Mutating a minibinder against a Ruegeria phosphopantetheine-binding protein

The target is a phosphopantetheine-binding protein from Ruegeria, or possibly one domain of it: MEKRPTLETIRKDVLSFLDDVPDDHENLLDYGLNSIEFMTLVARWEAKGIRADFNSLARNPTMGAILSVLGDQLAAAGDLIDG

The starting binder has 94 residues: SEQAELLRAVAEEARAELREFRRENPDALSDEDVDLVEDAFDRVAERYAGSPLPLLWAKYLLIFLLIQVEGIAAHPEESSVSVREFVEDFLDEV

This is the structural model for those sequences.
């Protein structure tokens, strides 16, 4: 079993579909991430047990929003282990 | 066929939401745009009705399409594409 996803892994997952690195506030769909790729990322993260809040990410599909939403989920998982 | 019925129900809910959005924003979508989007809902539901892919995937596609259409229609000046362009690109992807 691979290591748990990290924010760096999540960032690399998104960047794997892109030619350049967007600013954190840029809409990824305008920057070259297509609908299927977005869906694939969210579905993969959910399969790993991350609750991605699909509607929130769909409304604001930016790198900053992805890292913030998923960072909260990863911290919550770490809290369960620590707590 | 249970998956097919669930997807039709999600598509019907998306259609109802689109129609409500149009009532609240009467100049945001033309009749042609509404027809195009509703046809796209039906095409996605039909395409994934017998698919081995998880129901969650097909549901996300329908929700994603609705959210993007509403966002573009509500703020066309902030979007790089029209509703028509988005729907056409989306259908080519799925």
């Amino acid at each position: 079993m691979e290591k748990r996803p990290t924010l760096e892994t999540i960032r690399k997952d998104v960047l794997s579909f892109l030619d350049d690195v967007p600013d954190d506030h840029e809409n990824l769909l305008d920057y070259g991430l297509n609908s299927i790729e977005f869906m694939t990322l969210v579905a993969r993260w959910e399969a790993k047990g991350i609750r991605a809040d699909f509607n929130s990410l769909a409304r604001n599909p930016t790198m900053g929003a992805i890292l913030s939403v998923l960072g909260d989920q990863l911290a919550a998982a770490g809290d369960l282990i620590d707590g | 066929s249970e998956q097919a019925e669930l997807l039709r129900a999600v598509a019907e809910e998306a259609r109802a939401e689109l129609r409500e959005f149009r009532r609240e924003n009467p100049d945001a979508l033309s009749d042609e745009d509404v027809d195009l989007v509703e046809d796209a809902f039906d095409r996605v539901a039909e395409r994934y009705a017998g698919s081995p892919l998880p129901l969650l995937w097909a549901k996300y596609l329908l929700i994603f399409l609705l959210i993007q259409v509403e966002g573009i229609a509500a703020h066309p000046e902030e979007s790089s594409v029209s509703v028509r362009e988005f729907v056409e690109d989306f259908l080519d992807e799925v």

All structures and outcomes here are computed predictions, not measurements.

The site is mostly helical, with the target's hydrophobic L29, I36, F38, M39, F54 and A58 alongside its acidic D30 and E46 and basic R59. The binder meets it mainly with helix 3, helped by helix 4 and loop residues. Each candidate makes mutations in the incumbent, the best binder so far.

Does binding get better or worse with I to Q at position 67 and S to N at position 80?

Result: Much worse, the prediction says. In the incumbent, I67 of helix 3 rests against the target's N55, A58 and R59, while loop residue S80 hydrogen-bonds to target D30. The candidate cannot be placed reliably, so lost hydrophobic packing is only a possible cause.

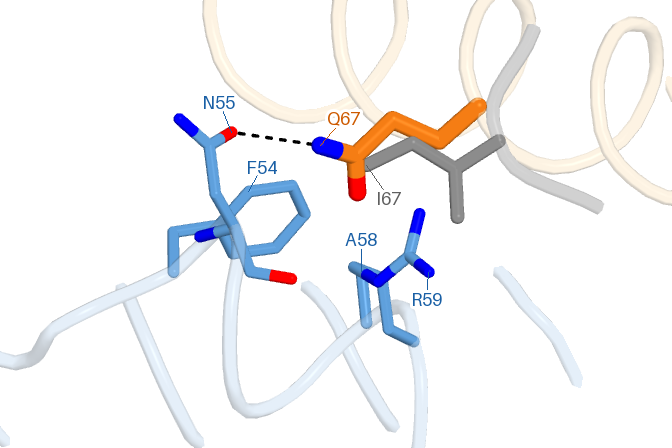
I to Q at position 67 is shown by target F54, N55, A58 and R59, with the old side chain gray, the new one orange and the target blue. Throughout, dashed lines are the polar contacts of just the one model drawn; a bond that most other predictions lack is treated as absent in the text.

Could Y to G at position 60 and E to Y at position 93 give a tighter hold?

Result: No, a far looser hold is predicted. Glycine removes a helix 3 ring that meets target M39, E46 and F54. Tyrosine replaces a helix 4 glutamate that hydrogen-bonds to target S35. Either could matter, and no dependable complex emerges.

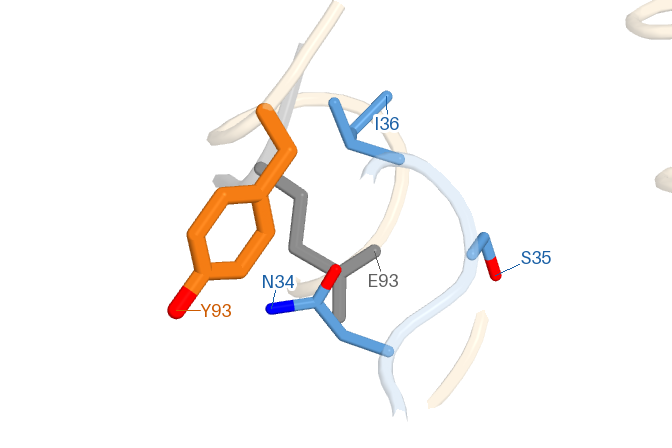
E to Y at position 93 appears beside target N34, S35 and I36.

Is the candidate with L to F at position 61 and Q to I at position 68 better, worse or the same?

Result: Far worse, as modelled, with its placement uncertain. On helix 3, L61 touches target M39, and Q68 touches target L29 and hydrogen-bonds to the backbone of A58. Isoleucine's side chain cannot make that bond, which may contribute.

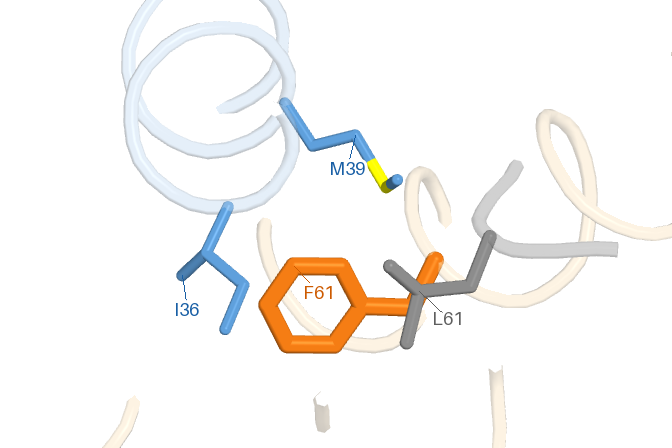
L to F at position 61 appears with target I36 and M39.

How do G to N at position 71 and S to R at position 79 affect the binder?

Result: The candidate is predicted to outperform the incumbent by a wide margin. Neither old residue has a lasting target contact. Now N71, on helix 3, hydrogen-bonds to the backbone of target R59. In the loop, R79 forms a salt bridge with target D30, and neighbouring S80 gains packing there. Adding polar partners at unused positions probably explains the gain, though the mutations' shares are unknown. Both carry forward.

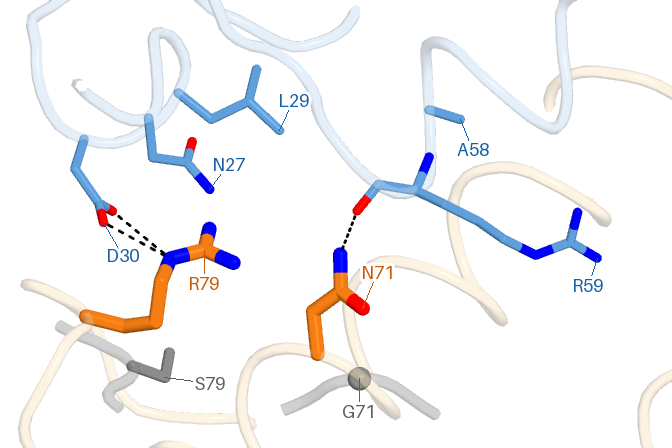
S to R at position 79 and G to N at position 71 appear with target N27, L29, D30, A58 and R59.

Do F to M at position 64 and F to I at position 86 weaken or strengthen the grip?

Result: They greatly weaken the predicted grip. F64 of helix 3 nestles among target L29, S35, F38, F54 and A58, whereas F86 of helix 4 only grazes S35. Flexible methionine may fill that hydrophobic patch less well than a ring, but there is no trustworthy arrangement to check.

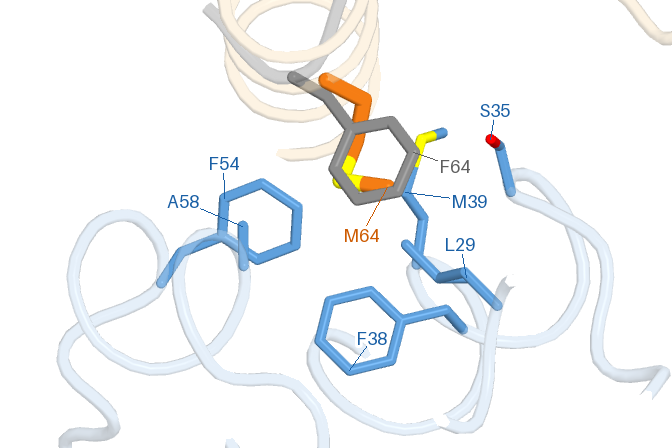
F to M at position 64 appears among target L29, S35, F38, M39, F54 and A58.

Would F to Y at position 64, R to K at position 79 and F to L at position 86 change binding?

Result: Yes, much weaker binding is expected, and the docking is unresolved. Tyrosine brings a hydroxyl to the largely nonpolar surroundings of F64, while lysine alters the salt-bridge partner of target D30. Losing the binder's F86 ring could also matter.

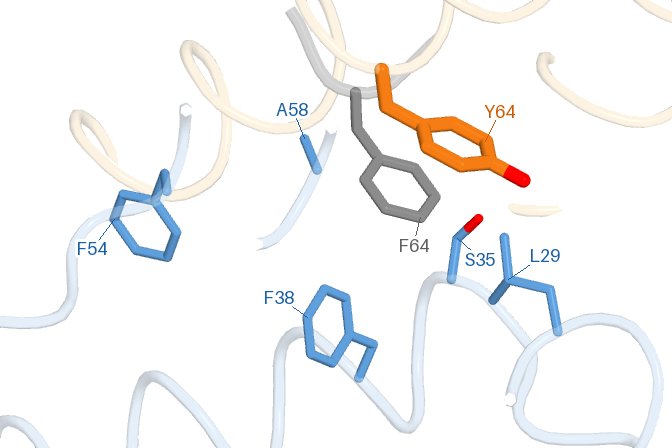
F to Y at position 64 appears among target L29, S35, F38, F54 and A58.

Does binding improve or worsen with N to H at position 71 and E to L at position 78?

Result: It worsens sharply in the prediction. Binder H71 merely brushes target R59, without asparagine's hydrogen bond to the backbone. Loop position 78 hardly reaches target D30 either way, so the lost bond is the more visible suspect.

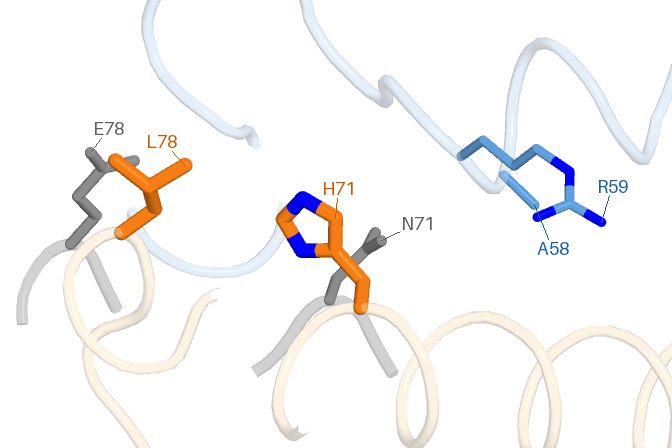
The candidate with N to H at position 71 and E to L at position 78 is shown near target A58 and R59.

Could Y to K at position 60 and S to T at position 82 tighten the hold?

Result: Yes, the modelled hold is tighter. In this incumbent, Y60 lies against target F54 alone. Lysine keeps that packing and adds a salt bridge to target E46, a plausible benefit of a long carbon chain with a charged tip. Loop position 82 makes no steady contact before or after. Both mutations are kept.

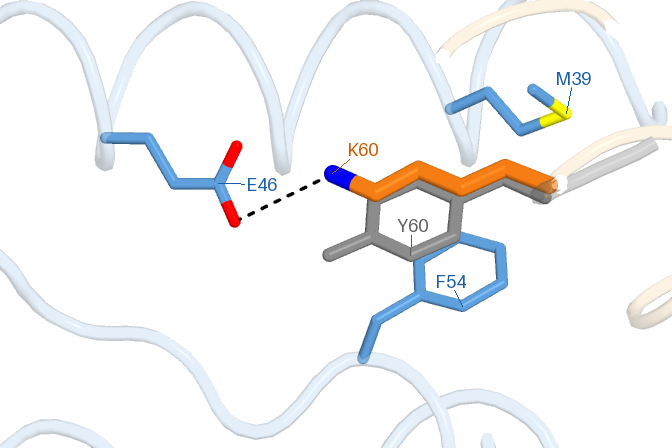
Y to K at position 60 appears with target M39, E46 and F54.

Is binding better, worse or the same with L to K at position 61, S to D at position 80 and E to Q at position 93?

Result: Worse, by prediction. Binder K61 still touches target M39 and adds a hydrogen bond to S35, and binder Q93 retains glutamate's hydrogen bonds. However, D80 puts a negative charge near target D30, and binder V94 loses target I36. Repulsion is a reasonable, unproven explanation.

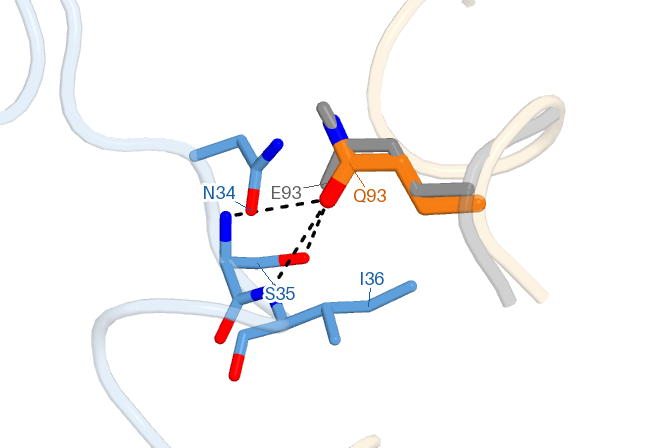
E to Q at position 93 appears beside target N34, S35 and I36.

How does the binder fare with L to F at position 61 and R to K at position 79?

Result: It is expected to underperform the incumbent badly. Binder F61 reaches target I36 as well as M39, and binder K60 gains M39, but V94 slips off I36. Binder K79 only skims target N27 and D30. The salt bridge is gone, suggesting that positive charge alone is insufficient here.

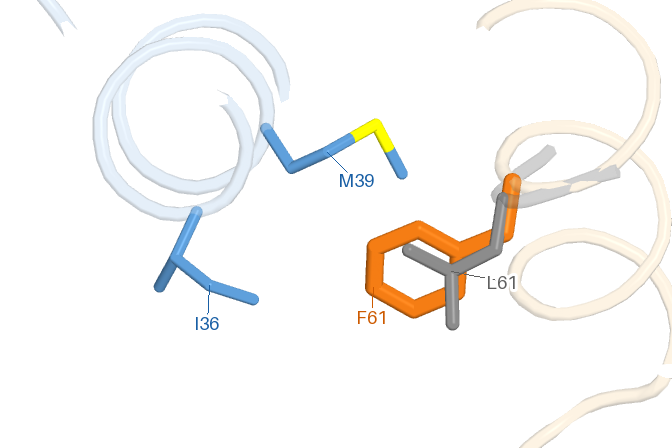
L to F at position 61 is drawn with target I36 and M39.

Do W to F at position 57 and I to E at position 67 strengthen or weaken the grip?

Result: They weaken the computed grip considerably. Either ring at position 57, on helix 3, contacts target M39. Binder E67 gains a salt bridge to target R59 but leaves N55, and binder N71 loses its bond to the R59 backbone. The new bridge, and added packing of R79 against target N27, apparently cannot compensate.

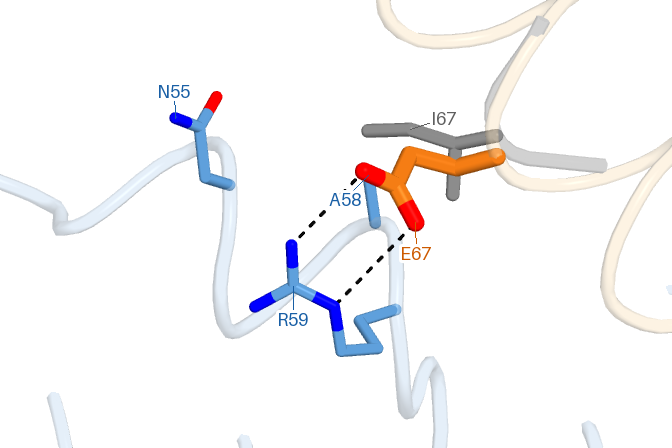
I to E at position 67 appears with target N55, A58 and R59.

Would G to E at position 50, I to Q at position 63 and E to L at position 93 make any difference?

Result: Essentially none to predicted binding, so the incumbent stays. Loop position 50 has no persistent contact, and position 63 on helix 3 remains marginal. Binder L93 trades hydrogen bonds to target S35 for packing against N34, S35 and I36, perhaps an even exchange.

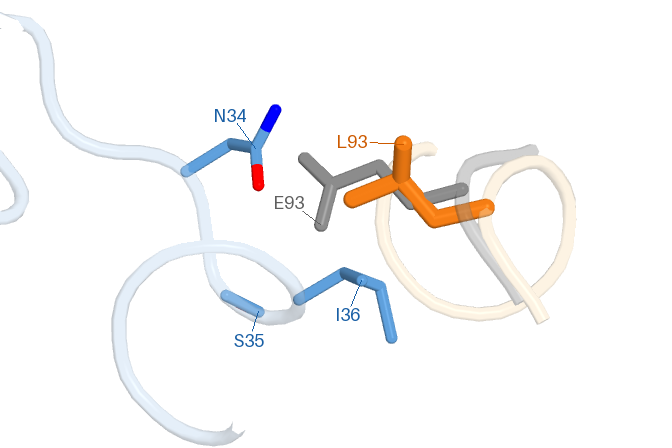
E to L at position 93 appears beside target N34, S35 and I36.

Does binding get worse or better with N to S at position 71 and R to Q at position 79?

Result: Far worse, as computed. The shorter S71 loses the bond to the backbone of target R59, and neutral Q79 scarcely meets target D30. This supports the joint value of asparagine's reach and arginine's salt bridge.

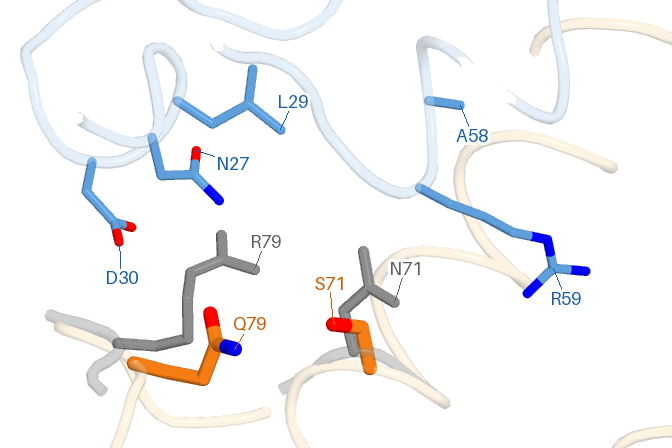
R to Q at position 79 and N to S at position 71 appear with target N27, L29, D30, A58 and R59.

Could K to L at position 60, E to Q at position 70 and E to R at position 93 give a firmer hold?

Result: No, the predicted hold is much looser. The incumbent's K60 and E70, both on helix 3, pair with target E46 and R59 respectively, and neutral replacements cannot form those salt bridges. Without a credible bound structure, the part played by binder R93 is unclear.

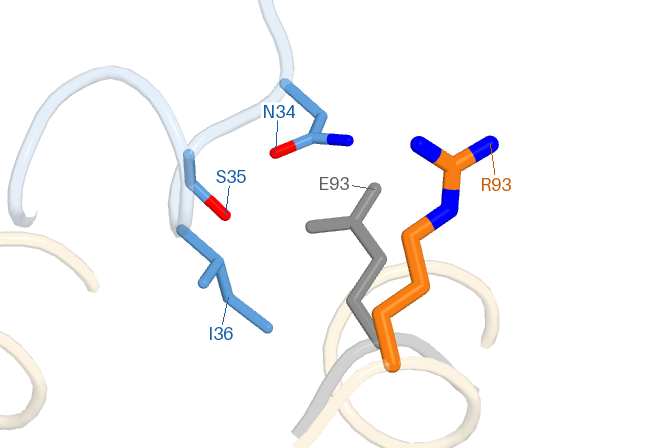
E to R at position 93 appears beside target N34, S35 and I36.

Is the binder better, worse or unchanged with K to V at position 60, I to D at position 67 and V to W at position 94?

Result: Much worse in the modelling, which finds no convincing fit. Valine cannot bridge to target E46, aspartate puts charge where isoleucine packed, and tryptophan enlarges the terminal residue next to target I36. Any of these might be responsible.

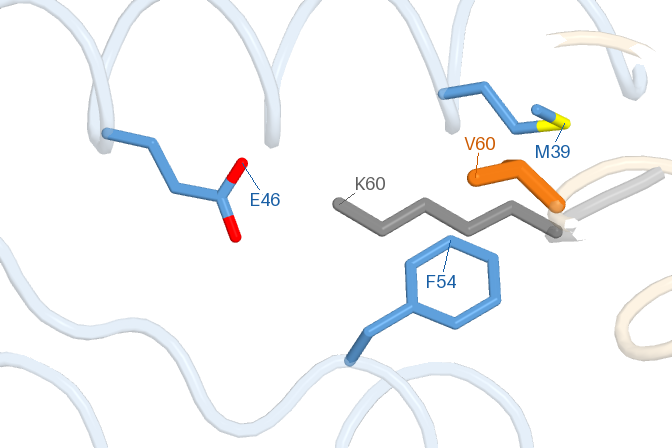
K to V at position 60, overlaid on the earlier design's pose, appears with target M39, E46 and F54.

What do L to F at position 61 and R to W at position 79 do to the binder?

Result: It is predicted to underperform the incumbent. Binder F61 again adds target I36, W57 gains target A43, and W79 spreads over target N27, L29 and D30. The extra packing seems not to repay the loss of the salt bridge and of S80's packing against D30.

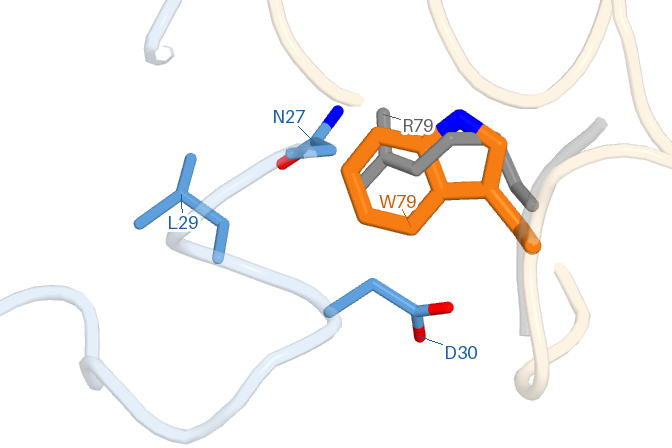
R to W at position 79 appears with target N27, L29 and D30.

Do Q to R at position 3, L to V at position 53 and E to L at position 93 weaken or strengthen the grip?

Result: They strengthen the predicted grip, and all are kept. Binder L93 again lies along target N34, S35 and I36, while N71 gains a hydrogen bond to the backbone of target A58 and packing against R59. Position 3 in helix 1 and loop position 53 make no steady target contact. Since the earlier L93 candidate only matched the incumbent, leucine cannot take sole credit, and the contacts leave the gain partly unexplained.

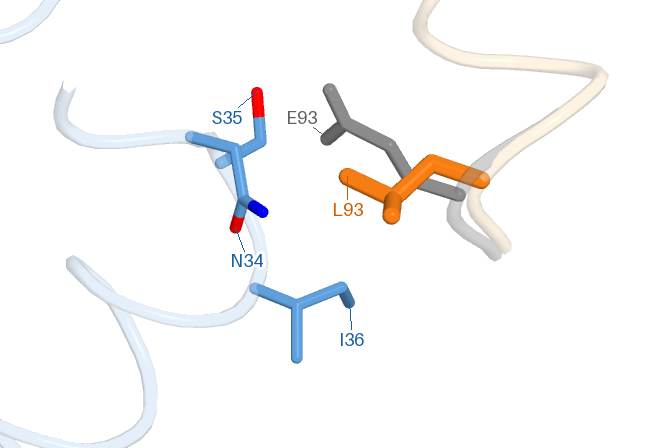
E to L at position 93 is drawn with target N34, S35 and I36.

That candidate is the best overall, with a confidently modelled interface and far better predicted binding than the start. It carries R3, V53, K60, N71, R79, T82 and L93: SERAELLRAVAEEARAELREFRRENPDALSDEDVDLVEDAFDRVAERYAGSPVPLLWAKKLLIFLLIQVENIAAHPEERSVTVREFVEDFLDLV

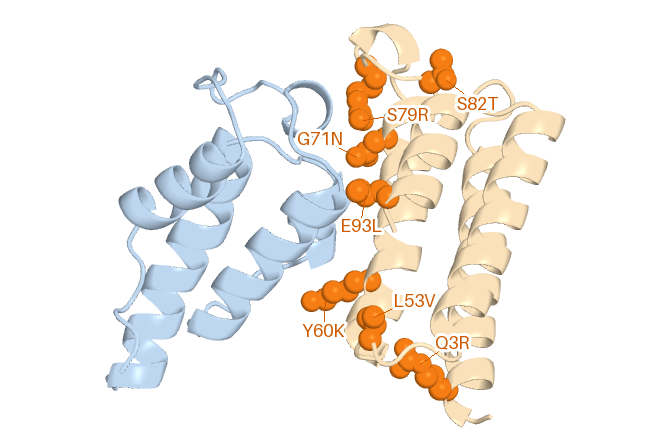
The whole final complex shows the target in pale blue, the binder in pale orange and the mutated side chains as orange spheres.

What does this target want from a binder?

The predictions favor a hydrophobic centre on helix 3: F64 against the target patch around L29, F38 and F54, W57 and L61 against target M39, and I67 against target N55, A58 and R59. Nearby, binder F90, L93 and V94 cover the target's N34 to I36 stretch, although glutamate also serves at position 93.

Around that centre, they favor complementary charges, with K60 facing target E46, E70 facing target R59 and R79 facing target D30. The binder's Q68 and N71 amides bond to the target backbone, and its small, neutral S80 bonds to D30.

Because mutations come in groups, the cautions are inferences. The predictions argue against replacing F64, making position 67 polar, placing an acid beside target D30, or giving up N71 or R79, even for similar residues. Extra aromatic bulk at position 61 appears only in candidates predicted to bind more weakly.